Mutating a nanobody against a reductase C-terminal domain

The target is a reductase C-terminal domain-containing protein from Alphaproteobacteria.

Target sequence: MQSSYKPYPWFWSDQFDVKLQIAGLNNGYDQTLVRKGAREGGQSVWYFKKGTLIAVDAMNDATSYLIASRLIRNKVSPSAEIVVDSNYNLKSLLN

Starting nanobody, numbered sequentially rather than by an antibody scheme: QVQLVETGGGLVQAGGSLRLSCAASGNISGIYQMGWFRQAPGKQRELVAAIRRNGLINYADSVKGRFTISRDNTKGSVYLQMNSLKPEDTAVYYCAALARVSGTYYRKYWGRGTQVTVSS

Folding the sequences together gives this model.
Amino acid sequence: MQSSYKPYPWFWSDQFDVKLQIAGLNNGYDQTLVRKGAREGGQSVWYFKKGTLIAVDAMNDATSYLIASRLIRNKVSPSAEIVVDSNYNLKSLLN
Amino acid sequence: QVQLVETGGGLVQAGGSLRLSCAASGNISGIYQMGWFRQAPGKQRELVAAIRRNGLINYADSVKGRFTISRDNTKGSVYLQMNSLKPEDTAVYYCAALARVSGTYYRKYWGRGTQVTVSS
């Protein structure tokens, strides 16, 4: 079975208000990946351009926003396998 | 702080086409995402199509290839072109927007809905 990187690019939560934190600029992306957040209703959308992480939209997921901001600044681009694995500790990427 | 008004609903024969329009007013510059949901009698409201400010689009599988969402960036308007309509597409169609209320906090706003009825 082919695991598709076709994005599920939009999450429509039943929450009345959403904390949306945006890291980077997503112009020119060619791939999106969705990562489930630890909180109910939390998620993040990770934008890549030719394998380079360029932006993340975090919804009710401040931890992912903070980590992604640092990754983008430091030009660290995690693999798709890491991004979609909600059990992977993203903080380990900040060393 | 965002108001949404849908137009373009109506009665159409199976195989026909309709174009829905949604006009946003109020704090349009704060809109992150707009889209269309639908609700048929006895069913839960479901996403039909959405478009983000950056142009990223998502469609429900049931409408892919038949419906096209588009946005007028200058007017805060979103459109849904619905082709090859089927009786299963009969529903009230709602425009929705995710828009900033303060800082990093965003809220979902809904229009009143417009009825689409597809007769066999």

All structures here are modelled, and each mutation's effect is inferred from those models rather than measured.

Round 1 makes Q33I/N58D in the nanobody. Q33 in CDR1 lies against target W10 and W12, and N58 in CDR2 against target P9. The predicted effect is strongly positive, and this becomes the running best. The pose shifts: I33 rests on W10, D58 hydrogen bonds to target Y8, and nanobody F37, L47 and A50 gain contacts with target F11 or Y8. A better fit around these aromatics probably helps, though neither mutation can be credited alone.

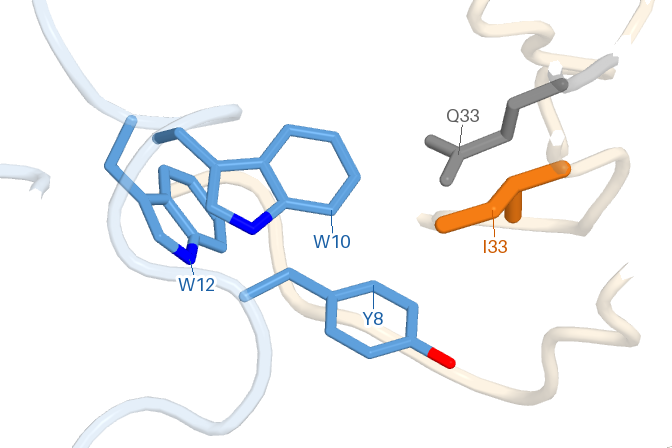
Q33I beside target Y8, W10 and W12, with the old side chain gray, the new one orange and target residues blue. Only one of the repeated predictions is pictured each time, with dashes for its possible hydrogen bonds; the description keeps to bonds found in a majority of the models.

Round 2 tries Y106I in CDR3, where the tyrosine touches target L20 and its backbone hydrogen bonds to that of target V18. The predicted effect is strongly negative, with no reliable pose. Isoleucine can make the same backbone bond, so its shorter, beta-branched side chain may be the problem.

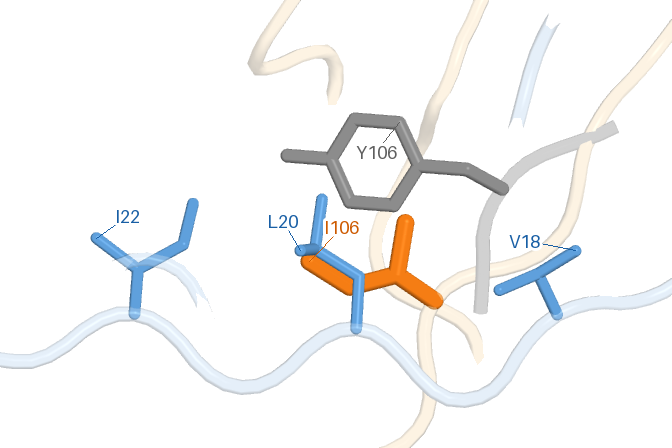
Y106I with target V18, L20 and I22.

Round 3 combines Y32H/T104E. Y32 in CDR1 contacts target L20 and hydrogen bonds to target D57, while T104 in CDR3 pairs with the L20 backbone and touches target Q21. Together they have a large negative predicted effect. E104 keeps its contacts and adds a salt bridge to target K19, but H32 loses D57, and several contacts with target Y8 disappear. The new charge pair apparently cannot cover those losses.

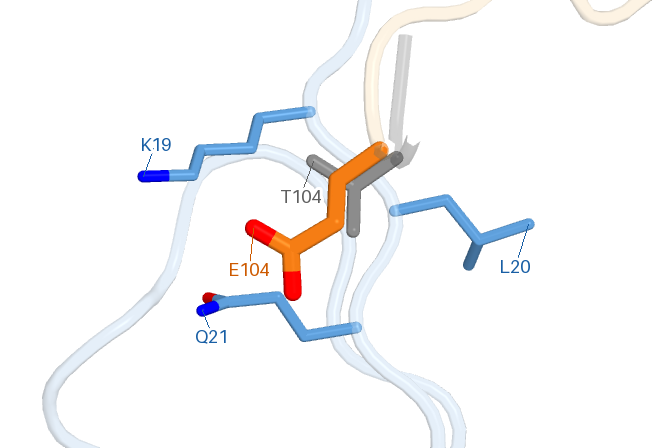
T104E with target K19, L20 and Q21.

Round 4 tests R107Y, replacing a CDR3 arginine that forms a salt bridge with target D17. The predicted effect is sharply negative. No convincing complex emerges, plausibly because a neutral ring cannot balance the aspartate's charge.

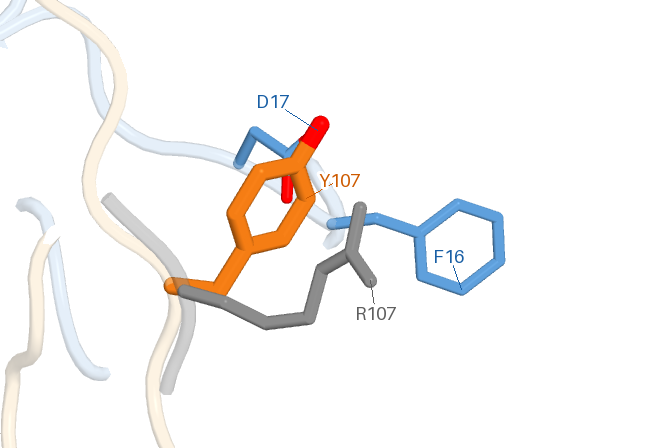
R107Y, laid onto the earlier design's pose, with target F16 and D17.

Round 5 is L56F in CDR2, where the leucine sits against target T32. This has a strongly negative predicted effect, leaving the placement uncertain. Both residues are hydrophobic, so the ring's bulk or shape is the likely obstacle.

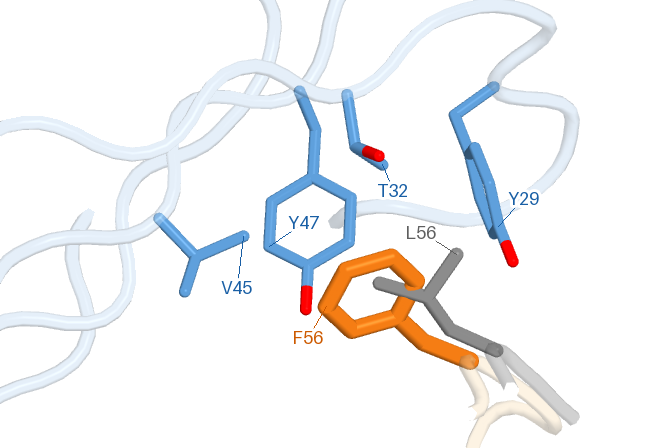
L56F with target Y29, T32, V45 and Y47.

Round 6 puts A50W at a CDR2 position touching target Y8. The predicted effect is about neutral, so the running best stays. W50 reaches target W10, while nanobody L47 and D58 lose Y8. It looks like an even trade of one aromatic partner for another.

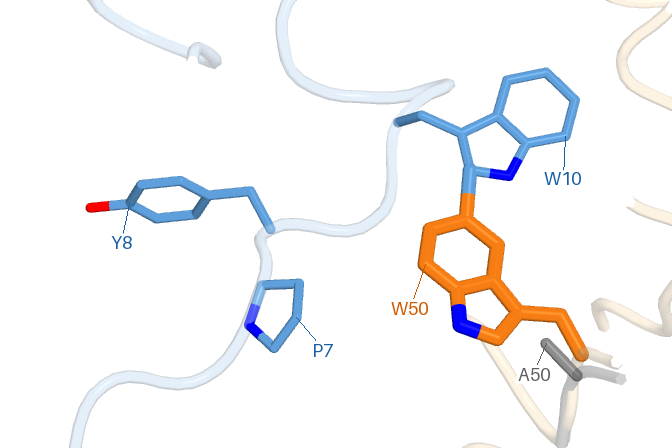
A50W with target P7, Y8 and W10.

Round 7 tries Y105N in CDR3, whose tyrosine lies across target D17 and K19. Here the predicted effect is negative. N105 keeps D17 but loses K19, suggesting that a broad ring covers the lysine's hydrocarbon stem better than a small amide does.

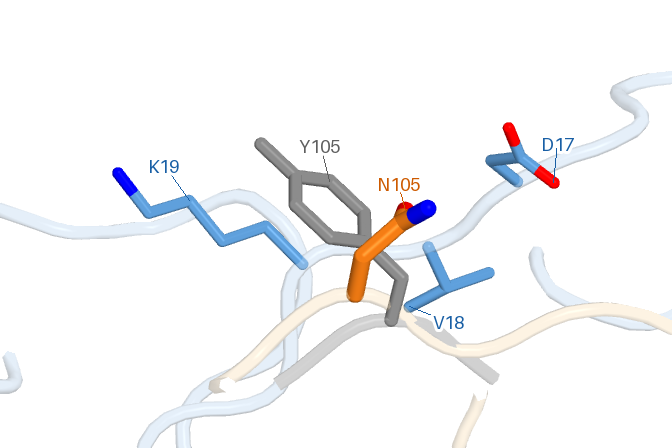
Y105N with target D17, V18 and K19.

Round 8 makes L98I, at a CDR3 leucine nestled against target W10 and V18. The predicted effect is heavily negative, and no dependable pose remains. The two side chains are isomers, so this spot seems sensitive to shape as well as hydrophobicity.

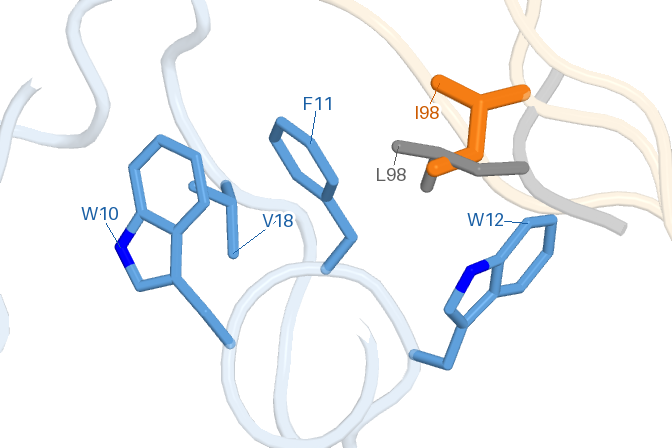
L98I with target W10, F11, W12 and V18.

Round 9 pairs Y32W/R107H, changing the nanobody's partners for target L20 and D57 (Y32) and for target D17 (R107). The predicted effect is again strongly negative, without a settled pose. Tryptophan lacks the hydroxyl and histidine is mostly uncharged, so both aspartates may go unsatisfied, but the two effects cannot be separated.

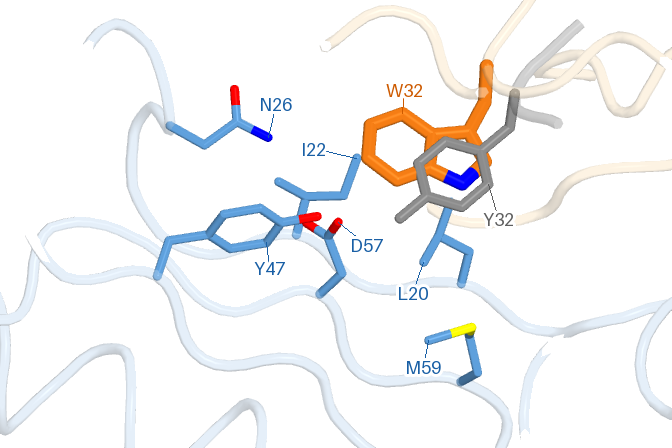
Y32W with target L20, I22, N26, Y47, D57 and M59.

Round 10 makes T104I/K108F in CDR3. T104 meets target L20 and Q21, while K108 touches target F11 and hydrogen bonds to the backbone of target W10 and S13. The predicted effect is essentially nil, and neither is kept. I104 preserves the backbone pairing and adds target K19, whereas F108 only grazes target W10 and V18. Extra packing may offset the lost hydrogen bonds, or those bonds may matter little.

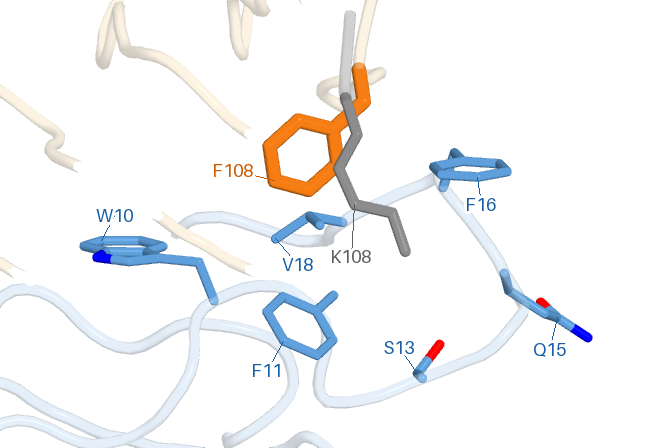
K108F with target W10, F11, S13, Q15, F16 and V18.

Round 11 introduces G55N at a CDR2 glycine with no consistent target contact. The predicted effect is positive, and N55 joins the running best. It merely brushes target Y29, but nanobody R53 now contacts target I22 and N26 and forms a salt bridge with target D57, while nanobody N54 loses its bond to target Y47. The benefit is probably indirect, through the loop's shape.

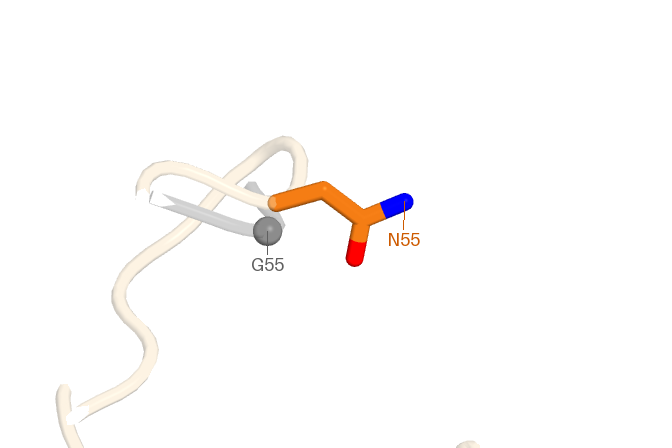
G55N, with no target residue close enough to be drawn.

Round 12 tests R52K/D58S in CDR2. Both original residues lie against target Y8, and D58 also hydrogen bonds to it. A large negative effect is predicted. The pose shifts, both new residues settle on target W10, and K52 forms a salt bridge with target D57. Nanobody I33, F37 and R45 lose contacts with target aromatics, which may outweigh these gains.

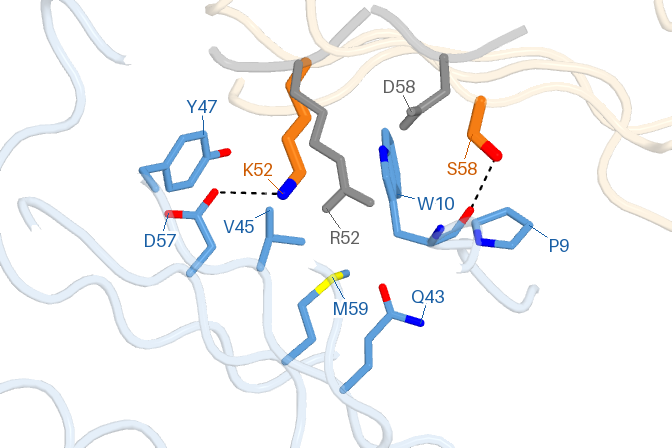
R52K and D58S with target P9, W10, Q43, V45, Y47, D57 and M59.

Round 13 repeats R107Y with N55 now present, again removing the partner of target D17. The predicted effect is strongly negative once more, with no trustworthy pose. The altered CDR2 does not appear to make that salt bridge dispensable.

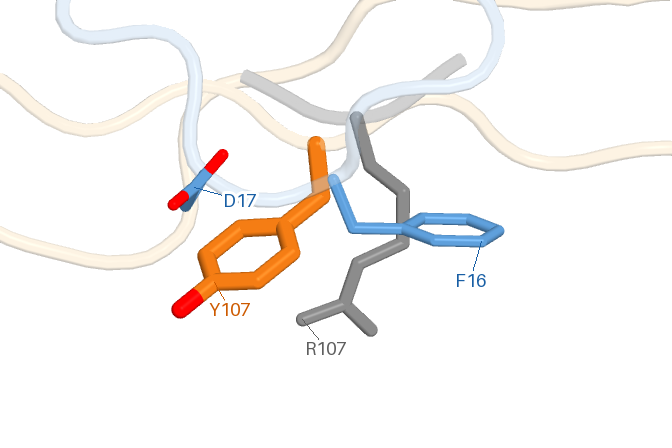
R107Y with target F16 and D17.

Round 14 makes N54S in CDR2. The asparagine hydrogen bonds to target N26 and, through backbone, to target Y29. The predicted effect is positive, giving a new running best. S54 keeps the Y29 bond and trades N26 for packing and a hydrogen bond with target Y47, which its short hydroxyl side chain may suit better. Nanobody R53 loses the contacts it gained in round 11, so they seem optional.

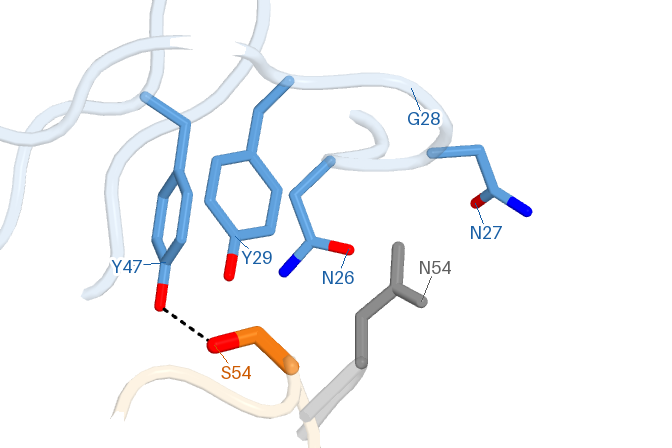
N54S with target N26, N27, G28, Y29 and Y47.

Round 15 tries R52P, where the arginine now touches target Y8 and hydrogen bonds to target Q43. The predicted effect is strongly negative. P52 makes no lasting contact, the pose moves, and nanobody S54 loses target Y29 and Y47. Proline lacks arginine's reach and may also distort the loop.

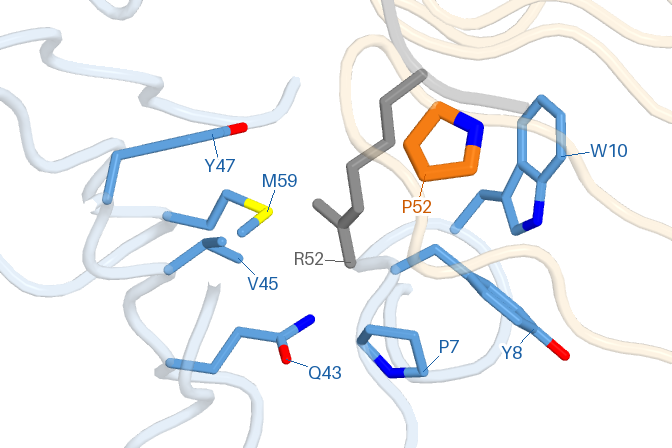
R52P with target P7, Y8, W10, Q43, V45, Y47 and M59.

Round 16 combines R52F/Y106L, replacing the same arginine at target Y8 and Q43 along with the tyrosine at target V18 and L20. The pair's predicted effect is also strongly negative. L106 retains the tyrosine's contacts, but F52 moves to target W10, and nanobody A50 and D58 lose Y8. That points toward position 52, without clearing the leucine.

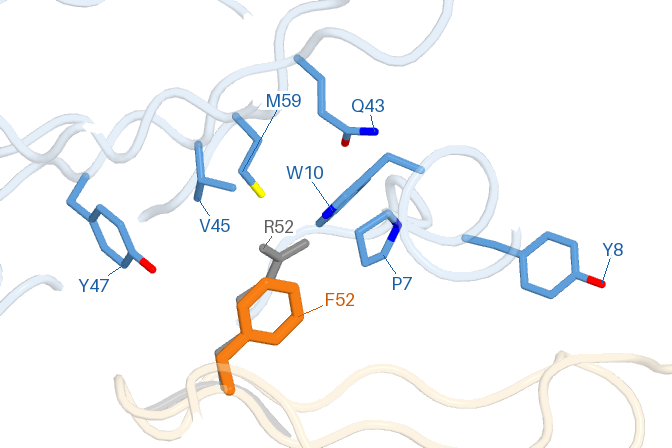
R52F with target P7, Y8, W10, Q43, V45, Y47 and M59.

Round 17 tests Y32S, at the CDR1 tyrosine spanning target L20 and D57. The predicted effect is steeply negative, and no reliable pose is found. Serine keeps a hydroxyl, but probably needs the missing ring to carry it to D57 and to cover L20.

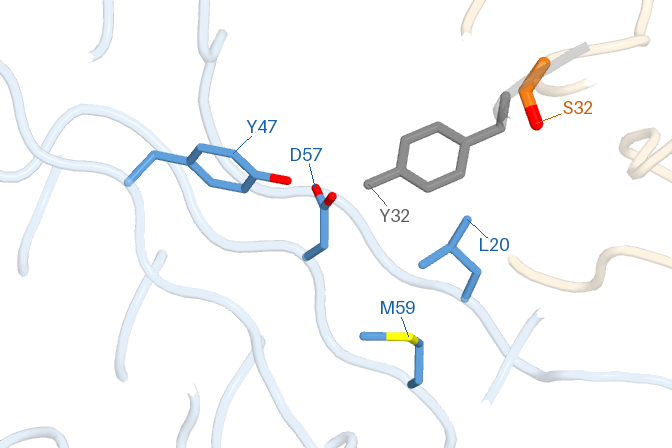
Y32S with target L20, Y47, D57 and M59.

Round 18 makes L98F/Y106Q in CDR3, where L98 contacts target W10 and V18, and Y106 contacts target V18 and L20. Their predicted effect is strongly negative, with the placement unresolved. Crowding at 98 or a polar group at 106 could each upset this hydrophobic patch.

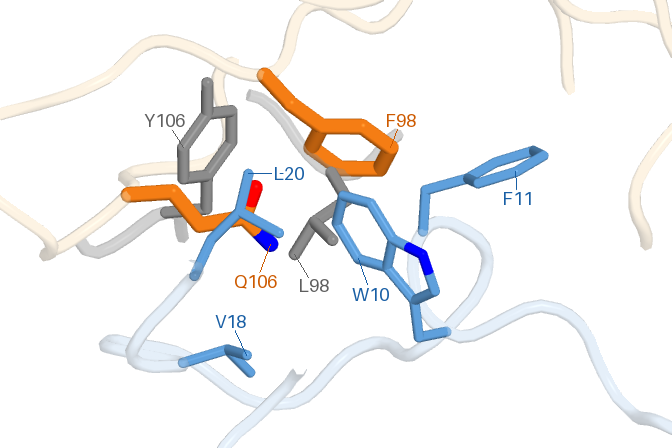
Y106Q and L98F with target W10, F11, V18 and L20.

Round 19 tries N55L/Y105Q. N55 in CDR2 skims target Y29, and Y105 in CDR3 covers target D17 and K19. The predicted effect is negative. L55 still only skims Y29, Q105 makes just glancing contacts, and nanobody A50 and D58 lose interactions with target Y8. Losing the ring at 105 would fit round 7, though L55 may contribute.

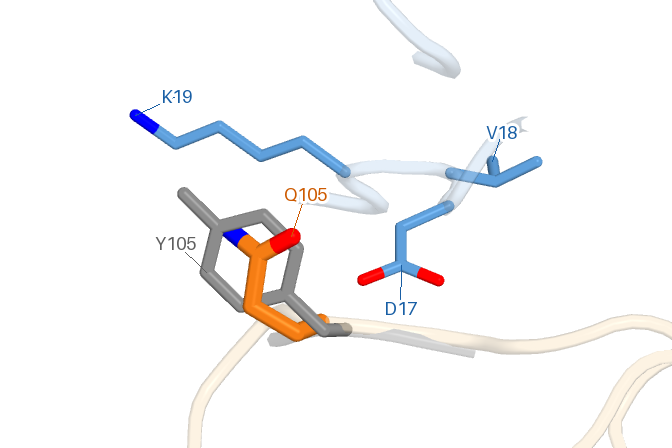
Y105Q with target D17, V18 and K19.

The best design overall comes from round 14 and carries Q33I/N54S/G55N/N58D. Its modelled interface is confident, and its predicted effect relative to the start is strongly positive.

Final sequence: QVQLVETGGGLVQAGGSLRLSCAASGNISGIYIMGWFRQAPGKQRELVAAIRRSNLIDYADSVKGRFTISRDNTKGSVYLQMNSLKPEDTAVYYCAALARVSGTYYRKYWGRGTQVTVSS

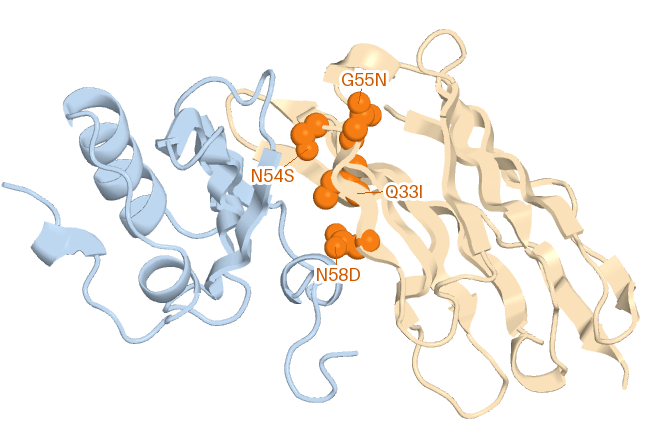
The final complex, with the target pale blue, the nanobody pale orange and side chains that differ from the start as orange spheres.

For this target, the predictions favor a binder that covers the exposed aromatics Y8, W10, F11 and W12, here using nanobody I33, F37, L47, A50, R52, D58, L98 and W110. They also favor CDR3 backbone pairing with target V18 and L20, supported by tyrosines at nanobody 105 and 106 and a positively charged arginine at 107 for target D17. Nanobody position 32 prefers tyrosine, whose ring and hydroxyl serve target L20 and D57 together. In CDR2, the preferences are a long, polar arginine at 52, a small serine at 54 facing target Y47, and asparagine over glycine at 55.

Nanobody positions 50, 104 and 108 look more tolerant, although the last two change with neutral effect only as a pair. The predictions argue against removing the charge at 107, trading the ring at 105 for an amide, or treating hydrophobic residues as interchangeable with the leucines at 56 and 98 or the tyrosine at 106. A new salt bridge is not enough when the surrounding aromatic contacts are lost.